# Mutating a minibinder against a bacterial DUF1905 protein

The target is a bacterial DUF1905 domain-containing protein.

Target sequence: MPTFRCELVHGAKTPYDTWTFVIVPDDVRRALGGNARIPVRGTVAGAPIRATISKGEGVHRFAVTRDVQDAAGVRVGDEVEIVIEVDTATRSVPVPSELREVLDAEGLWPAFEKLAPSHRRAWSEHVAEAKKPETRSRRASKAPDAIRARLFPGQR

Starting binder sequence: SMPFPEAARLIRRAILEEYERAGLAGRMPEGDARLLADSVLVHMRRKGATTREEYLAVIREADENKEGDRAEALGRLLKAAMRVLQ

Co-folded model of the target and the binder:
Amino acid sequence: MPTFRCELVHGAKTPYDTWTFVIVPDDVRRALGGNARIPVRGTVAGAPIRATISKGEGVHRFAVTRDVQDAAGVRVGDEVEIVIEVDTATRSVPVPSELREVLDAEGLWPAFEKLAPSHRRAWSEHVAEAKKPETRSRRASKAPDAIRARLFPGQR
Amino acid sequence: SMPFPEAARLIRRAILEEYERAGLAGRMPEGDARLLADSVLVHMRRKGATTREEYLAVIREADENKEGDRAEALGRLLKAAMRVLQ
Repeated sequence: MPTFRCELVHGAKTPYDTWTFVIVPDDVRRALGGNARIPVRGTVAGAPIRATISKGEGVHRFAVTRDVQDAAGVRVGDEVEIVIEVDTATRSVPVPSELREVLDAEGLWPAFEKLAPSHRRAWSEHVAEAKKPETRSRRASKAPDAIRARLFPGQR
Repeated sequence: SMPFPEAARLIRRAILEEYERAGLAGRMPEGDARLLADSVLVHMRRKGATTREEYLAVIREADENKEGDRAEALGRLLKAAMRVLQ
């Protein structure tokens, strides 16, 4: 499980200049899979976190909320120990057959697989939440155009 | 003029409701939506904003400066905050 130390810092400009960030070293990001966006879980100075590493202001980083800072007794300027791993616990949602079938029929399965795990989960849950078969099929039928447009379920 | 406590309640509600309505859990953690709301409110306090126009100006600056992988999601939240002030 990747572990590193860093100084907590603010971002440079509004709206980020009041956020507290952990800047993730590139070797740690690569060890976590090297994706542009990485959901993680672990600890900041021993306090539990769930966060997402993403690029902003030229670095890969994740935000640390006030609640976590308070729980850990830390603030900007402090050097802290970070222990994080890829957060896969919420990503294992079976893809409904209705969704798989429409994506296969339109040749979009490879594009679906390249979506962020949470984006794939959002579609799978959207279709699976429907109890009636015709509602599941109707929801699934909206996915091809939305995925081509890089939209979430219900997004316009 | 609009008193800051009223503006703060409207802005927080708008941002958090849009986060849920738009299904943004796949794009960013809920804590980041709260951080965004807090950031614009801190800046409004620092500038001594008291009018809808002044609140909107702070939100627009954040919208203009947003960048990185989260910019689209943050933009949706900031636009929701602007709508409740208009």

All structures and binding outcomes described here are computed predictions, not laboratory measurements.

## 1. Variant p.Arg27Glu

Binder Arg27 lies in a loop and hydrogen-bonds through its backbone to target Arg37. Replacing it with glutamate is predicted to improve binding greatly, and this variant becomes the working design.

Glu27 forms a salt bridge with Arg37 and the binder shifts. Binder Leu36 reaches target Trp19 and binder Asp69 engages Arg37, while contacts with target Thr52 and Thr65 are lost. Pairing opposite charges probably helps in this setting, though the repositioning may matter as much as the bridge.

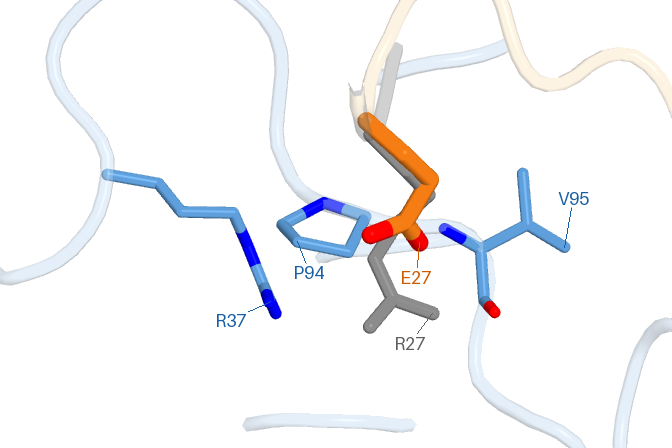
The p.Arg27Glu site, with the old binder laid onto the new pose, shows the old side chain in gray, the new in orange, and target Arg37, Pro94 and Val95 in blue. Only one of the repeated predictions is pictured each time, with dashes for its possible hydrogen bonds; a bond that most other predictions lack is treated as absent in the text.

## 2. Variant p.Leu35Asp

Leu35, in the binder's second helix, rests against target Trp19. With aspartate here, predicted affinity is far lower, so leucine stays.

Asp35 still touches Trp19 and adds hydrogen bonds to it and to the backbone of target Arg66. The binder moves, however, and its Asp69 loses backbone hydrogen bonds to target Arg37 and Lys55. Stripping water from a carboxylate beside an aromatic ring likely costs more than the new polar contacts repay.

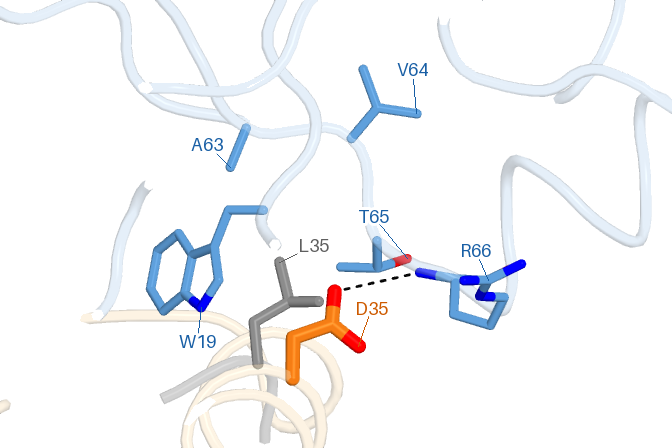
The p.Leu35Asp site with target Trp19, Thr65 and Arg66.

## 3. Variant p.Arg21Val

Arg21, in the binder's first helix, has no lasting contact with the target. Valine is predicted to impair binding and is not retained.

Val21 has no steady partner either, but the pose changes and binder Asp69 stops resting against target Arg37. The contacts do not readily explain the result; valine's poor fit to helices is one possibility.

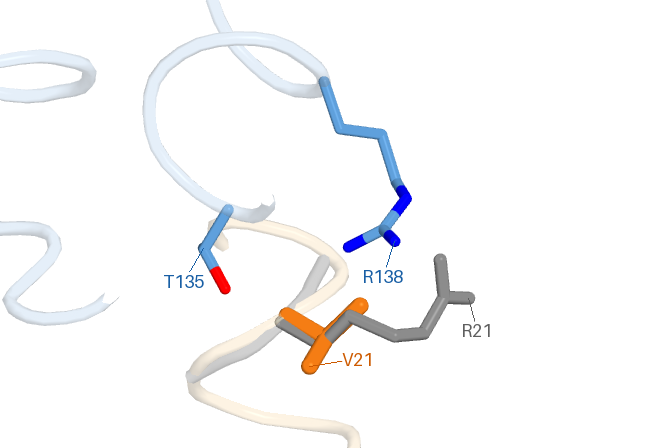
The p.Arg21Val site with target Thr135 and Arg138, the old binder laid onto the new pose.

## 4. Variant p.Ser39Lys

Binder Ser39, in the second helix, sits against target Pro15 and hydrogen-bonds to its backbone and to target Thr18. Lysine lowers predicted affinity sharply, and the working design keeps serine.

The variant cannot be placed reliably on the target, so its contacts are unknown. A long, charged side chain probably cannot fit where the small hydroxyl makes its bonds.

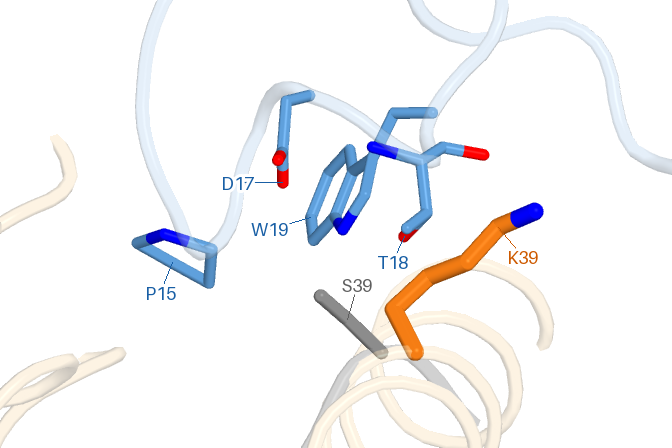
The p.Ser39Lys variant laid onto the earlier pose, with target Pro15, Asp17, Thr18 and Trp19.

## 5. Variant p.Asp69Tyr

Binder loop residue Asp69 lies against target Arg37 and Lys55, hydrogen-bonding to the former and to the backbone of the latter. The mutation is predicted to impair binding severely and is dropped.

Tyr69 touches target Arg37, Thr52 and Ser54 but makes none of those hydrogen bonds. The binder shifts, and its Glu27 loses the salt bridge to Arg37. Aromatic bulk seems a poor substitute for the polar bonds that position this loop.

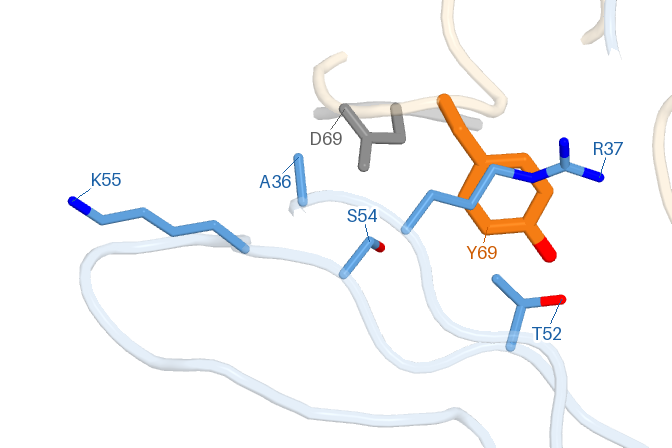
The p.Asp69Tyr site with target Arg37, Thr52, Ser54 and Lys55.

## 6. Variant p.Glu27Pro

In the working design, loop residue Glu27 pairs with target Arg37. Predicted affinity is much lower with proline, so glutamate remains.

Pro27 offers Arg37 only a backbone hydrogen bond, and in the altered pose binder Leu36 leaves target Trp19. The missing charge may contribute, but so may proline's ring, which restricts the shapes a loop can take.

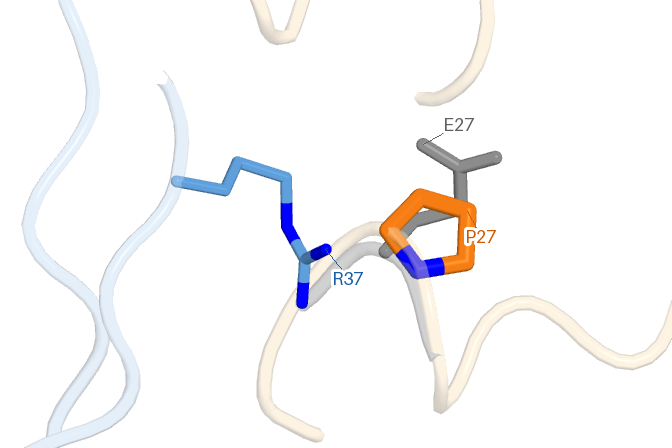
The p.Glu27Pro site with target Arg37, the old binder laid onto the new pose.

## 7. Variant p.Lys66Asn

Lys66, in a binder loop, only grazes target Tyr16. The change to asparagine is predicted to impair binding and is set aside.

Asn66 is just as marginal a partner for Tyr16, yet the binder moves. Its Val42 leaves target Thr18, its Asn65 no longer rests on target Thr14, and its Glu67 loses a backbone hydrogen bond to Tyr16. The effect is probably indirect, through the shape of the loop.

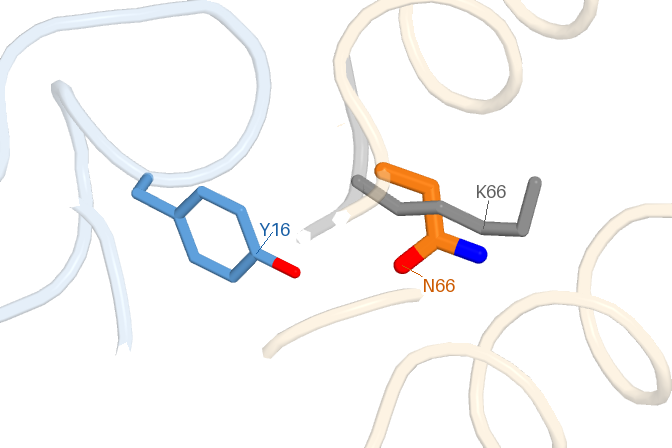
The p.Lys66Asn site with target Tyr16, the old binder laid onto the new pose.

## 8. Variant p.Asn65Glu

Asn65, in the binder's third helix, touches target Thr14 and hydrogen-bonds to its backbone. Glutamate gives higher predicted affinity and joins Glu27 in the working design.

Glu65 stays against Thr14 and forms a salt bridge with target Lys13. As the pose adjusts, binder Arg46 pairs with target Asp17, although binder Asp69 lets go of target Arg37. Better charge matching along the target loop that bears Lys13 and Asp17 likely outweighs that loss.

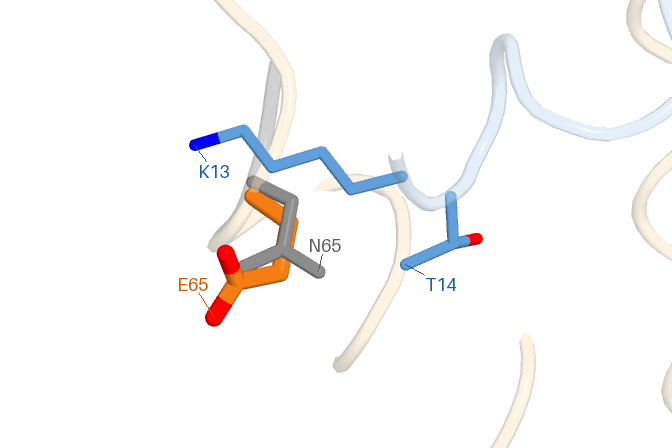
The p.Asn65Glu site with target Lys13 and Thr14, the old binder laid onto the new pose.

## 9. Variant p.Glu72Gln

Glu72, in the binder's fourth helix, has no stable partner on the target. Glutamine leaves predicted binding essentially unchanged and is not adopted.

Gln72 likewise makes no persistent contact, which suggests that the charge here matters little to recognition.

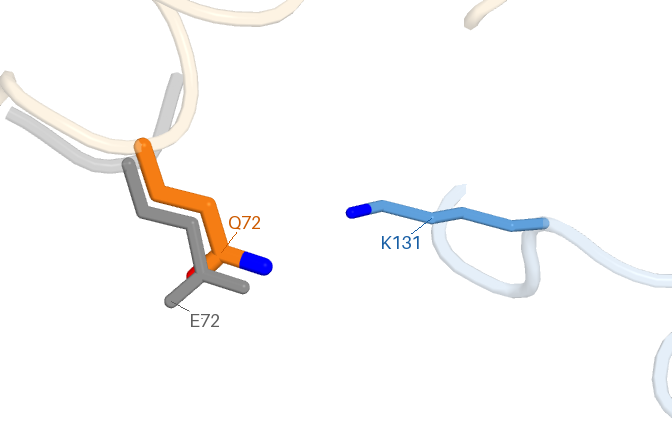
The p.Glu72Gln site with target Lys131.

## 10. Variant p.Ala62Asn

Binder Ala62, in the third helix, lightly brushes target Thr14 and Pro15. Predicted affinity is about the same with asparagine, and alanine stays.

Asn62 fits more closely against both residues, but binder Glu61 loses touch with Thr14 and binder Glu65 loses its bridge to target Lys13. The gains and losses appear to cancel.

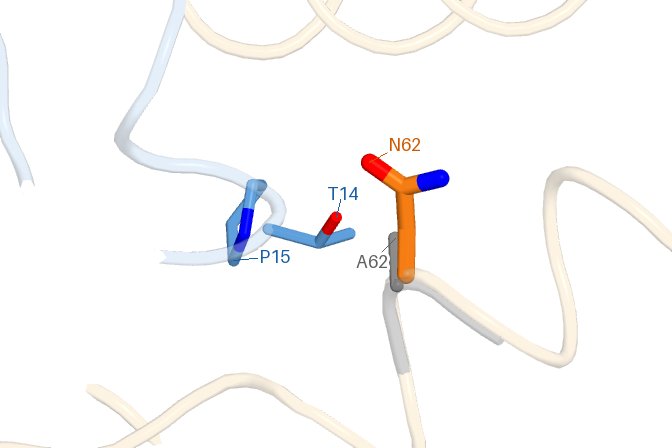
The p.Ala62Asn site with target Thr14 and Pro15, the old binder laid onto the new pose.

## 11. Variant p.Ala25Leu

Ala25, in a binder loop, makes glancing contact with target Arg91 and Ser92. Leucine has no appreciable effect on predicted binding and is not carried forward.

Leu25 settles against target Ser92 and Pro94. This patch may be too peripheral for added nonpolar contact to count for much.

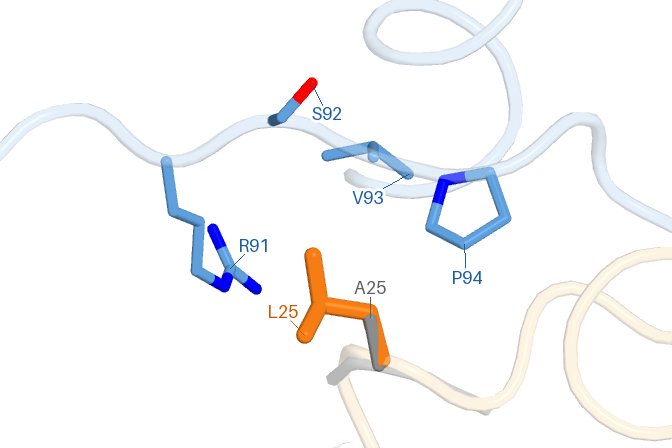
The p.Ala25Leu site with target Arg91, Ser92 and Pro94.

## 12. Variant p.Arg70Leu

Arg70, in the binder's fourth helix, lies against target Ser54 and hydrogen-bonds to it. Leucine is predicted to improve binding, and the working design now carries Glu27, Glu65 and Leu70.

Leu70 keeps the contact without the hydrogen bond. Binder Glu67 gains a salt bridge with target Lys13 and binder Asp69 regains its backbone bond to target Arg37, while binder Leu36 leaves target Trp19. Removing a long, positive side chain near Arg37 may let the adjoining binder loop seat better.

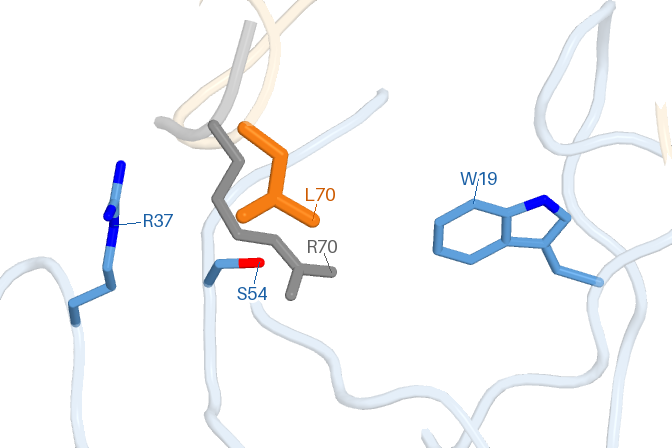
The p.Arg70Leu site with target Trp19, Arg37 and Ser54.

## 13. Variant p.Asp32Phe

Binder Asp32, in the second helix, sits against target Trp19. With phenylalanine, predicted affinity is far lower, so aspartate is kept.

Phe32 touches both Trp19 and target Ala63, but the bridge from binder Arg46 to target Asp17 disappears, as does the contact of binder Asp69 with target Ser54. The ring may be too bulky, or aspartate may stabilize the start of the helix; the contacts alone do not explain so large a drop.

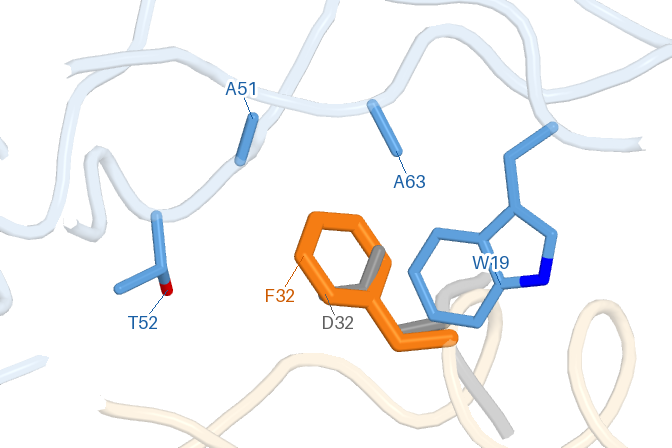
The p.Asp32Phe site with target Trp19, Ala51, Thr52 and Ala63.

## 14. Variant p.Leu74Ile

Leu74, in the binder's fourth helix, nestles against target Tyr16 and Trp19. Predicted binding holds level with isoleucine, and the working design is left as it is.

Ile74 retains only Tyr16, while contacts appear elsewhere, including binder Pro29 with target Ala51 and binder Ala62 with target Pro15. These may offset the reach lost by moving the side chain's branch point.

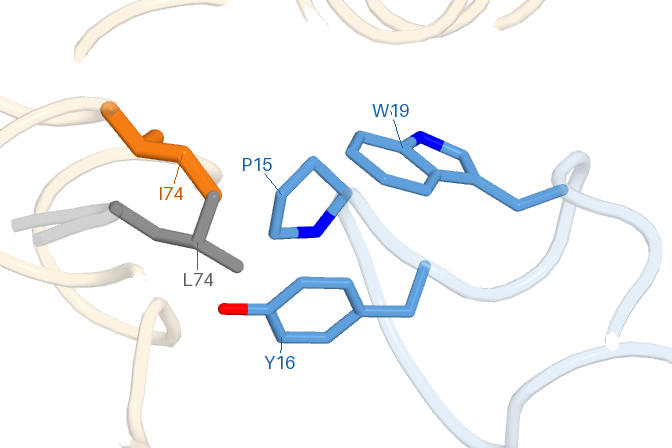
The p.Leu74Ile site with target Pro15, Tyr16 and Trp19.

## 15. Variant p.Leu35Ile

Binder Leu35 now both rests on target Trp19 and hydrogen-bonds to it through the helix backbone. Isoleucine gives similar predicted affinity and is not taken up.

Ile35 lacks the hydrogen bond but touches Trp19 and target Thr65, amid mixed gains and losses elsewhere. Set beside the aspartate variant, this suggests that nonpolar character matters more here than exact shape.

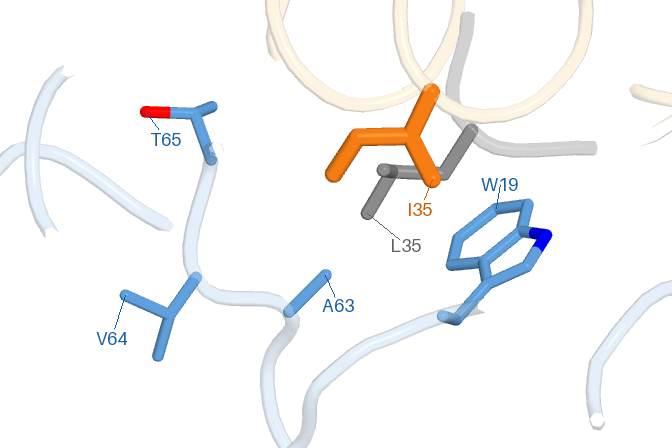
The p.Leu35Ile site with target Trp19, Ala63 and Thr65.

## 16. Variant p.Glu27Arg

Binder Glu27 holds target Arg37 by a salt bridge and a backbone hydrogen bond. Restoring the original arginine to this loop makes little difference to predicted binding, and glutamate stays.

Arg27 keeps the backbone bond despite the neighboring like charge. Binder Gly26 gains a backbone bond to Arg37 as binder Asp69 loses its own. The contrast with variant 1 suggests that the bridge's value depends on context: with Glu65 and Leu70 present, the interface may no longer need it.

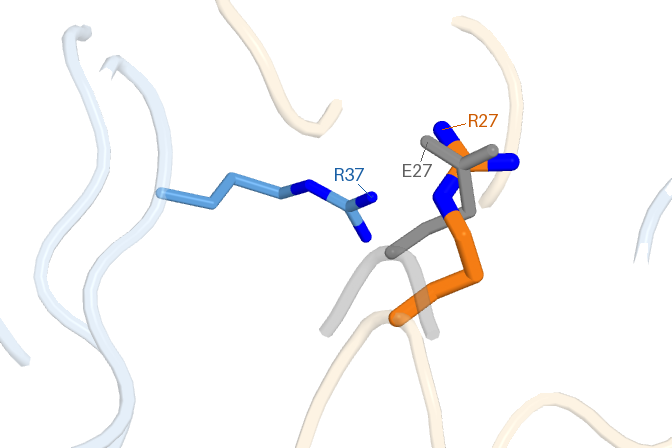
The p.Glu27Arg site with target Arg37.

## 17. Variant p.Glu20Val

Glu20, in the binder's first helix, makes no sustained contact with the target. Predicted affinity is effectively unaltered by valine, which is not kept.

Val20 also finds no partner, and binder Asp69 merely trades its hydrogen bond to target Arg37 for close packing. Unlike position 21, this site tolerates valine, so helix preference alone is unlikely to explain the loss there.

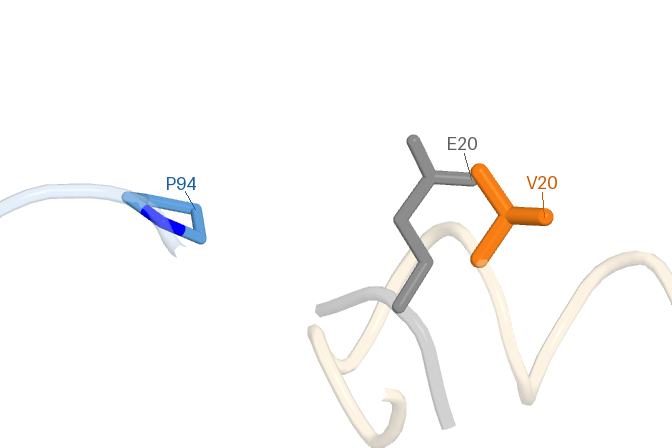
The p.Glu20Val site with target Pro94.

## The final design and what the target wants

The best design overall is variant 12, which carries p.Arg27Glu + p.Asn65Glu + p.Arg70Leu. Its predicted affinity is far higher than that of the starting binder, and its interface is modelled with confidence.

Final binder sequence: SMPFPEAARLIRRAILEEYERAGLAGEMPEGDARLLADSVLVHMRRKGATTREEYLAVIREADEEKEGDLAEALGRLLKAAMRVLQ

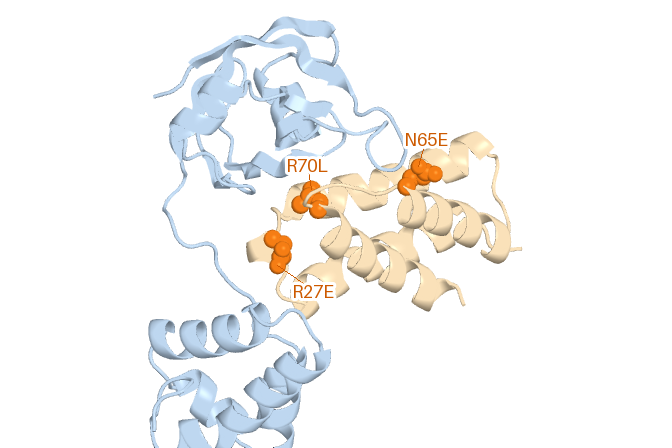
The whole final complex, with the target pale blue, the binder pale orange and the side chains that differ from the start as orange spheres.

The predictions favor a binder that wraps the target loop from Lys13 to Trp19. Leucine or isoleucine suits binder positions 35 and 74, beside that loop's aromatic rings, and binder Leu36 and Val42 cover target Pro15 and Thr18. Position 39 favors a small hydrogen-bonding side chain such as serine. Complementary polar groups flank these contacts: binder Glu65 and Glu67 face target Lys13, and binder His43 and Arg46 face target Asp17.

Around target Arg37, Ser54 and Lys55, the predictions favor a hydrogen-bonding aspartate at binder position 69 and leucine over arginine at 70. Glutamate at 27 is strongly preferred to arginine in the starting binder, but the two are comparable in the final one.

The predictions disfavor aspartate at binder position 35, lysine at 39, proline at 27, and aromatic rings in place of Asp32 or Asp69. They also favor keeping binder Arg21 and Lys66 over valine and asparagine, although both have little direct contact with the target. Extra contact alone, as at binder positions 25 and 62, brings no predicted gain.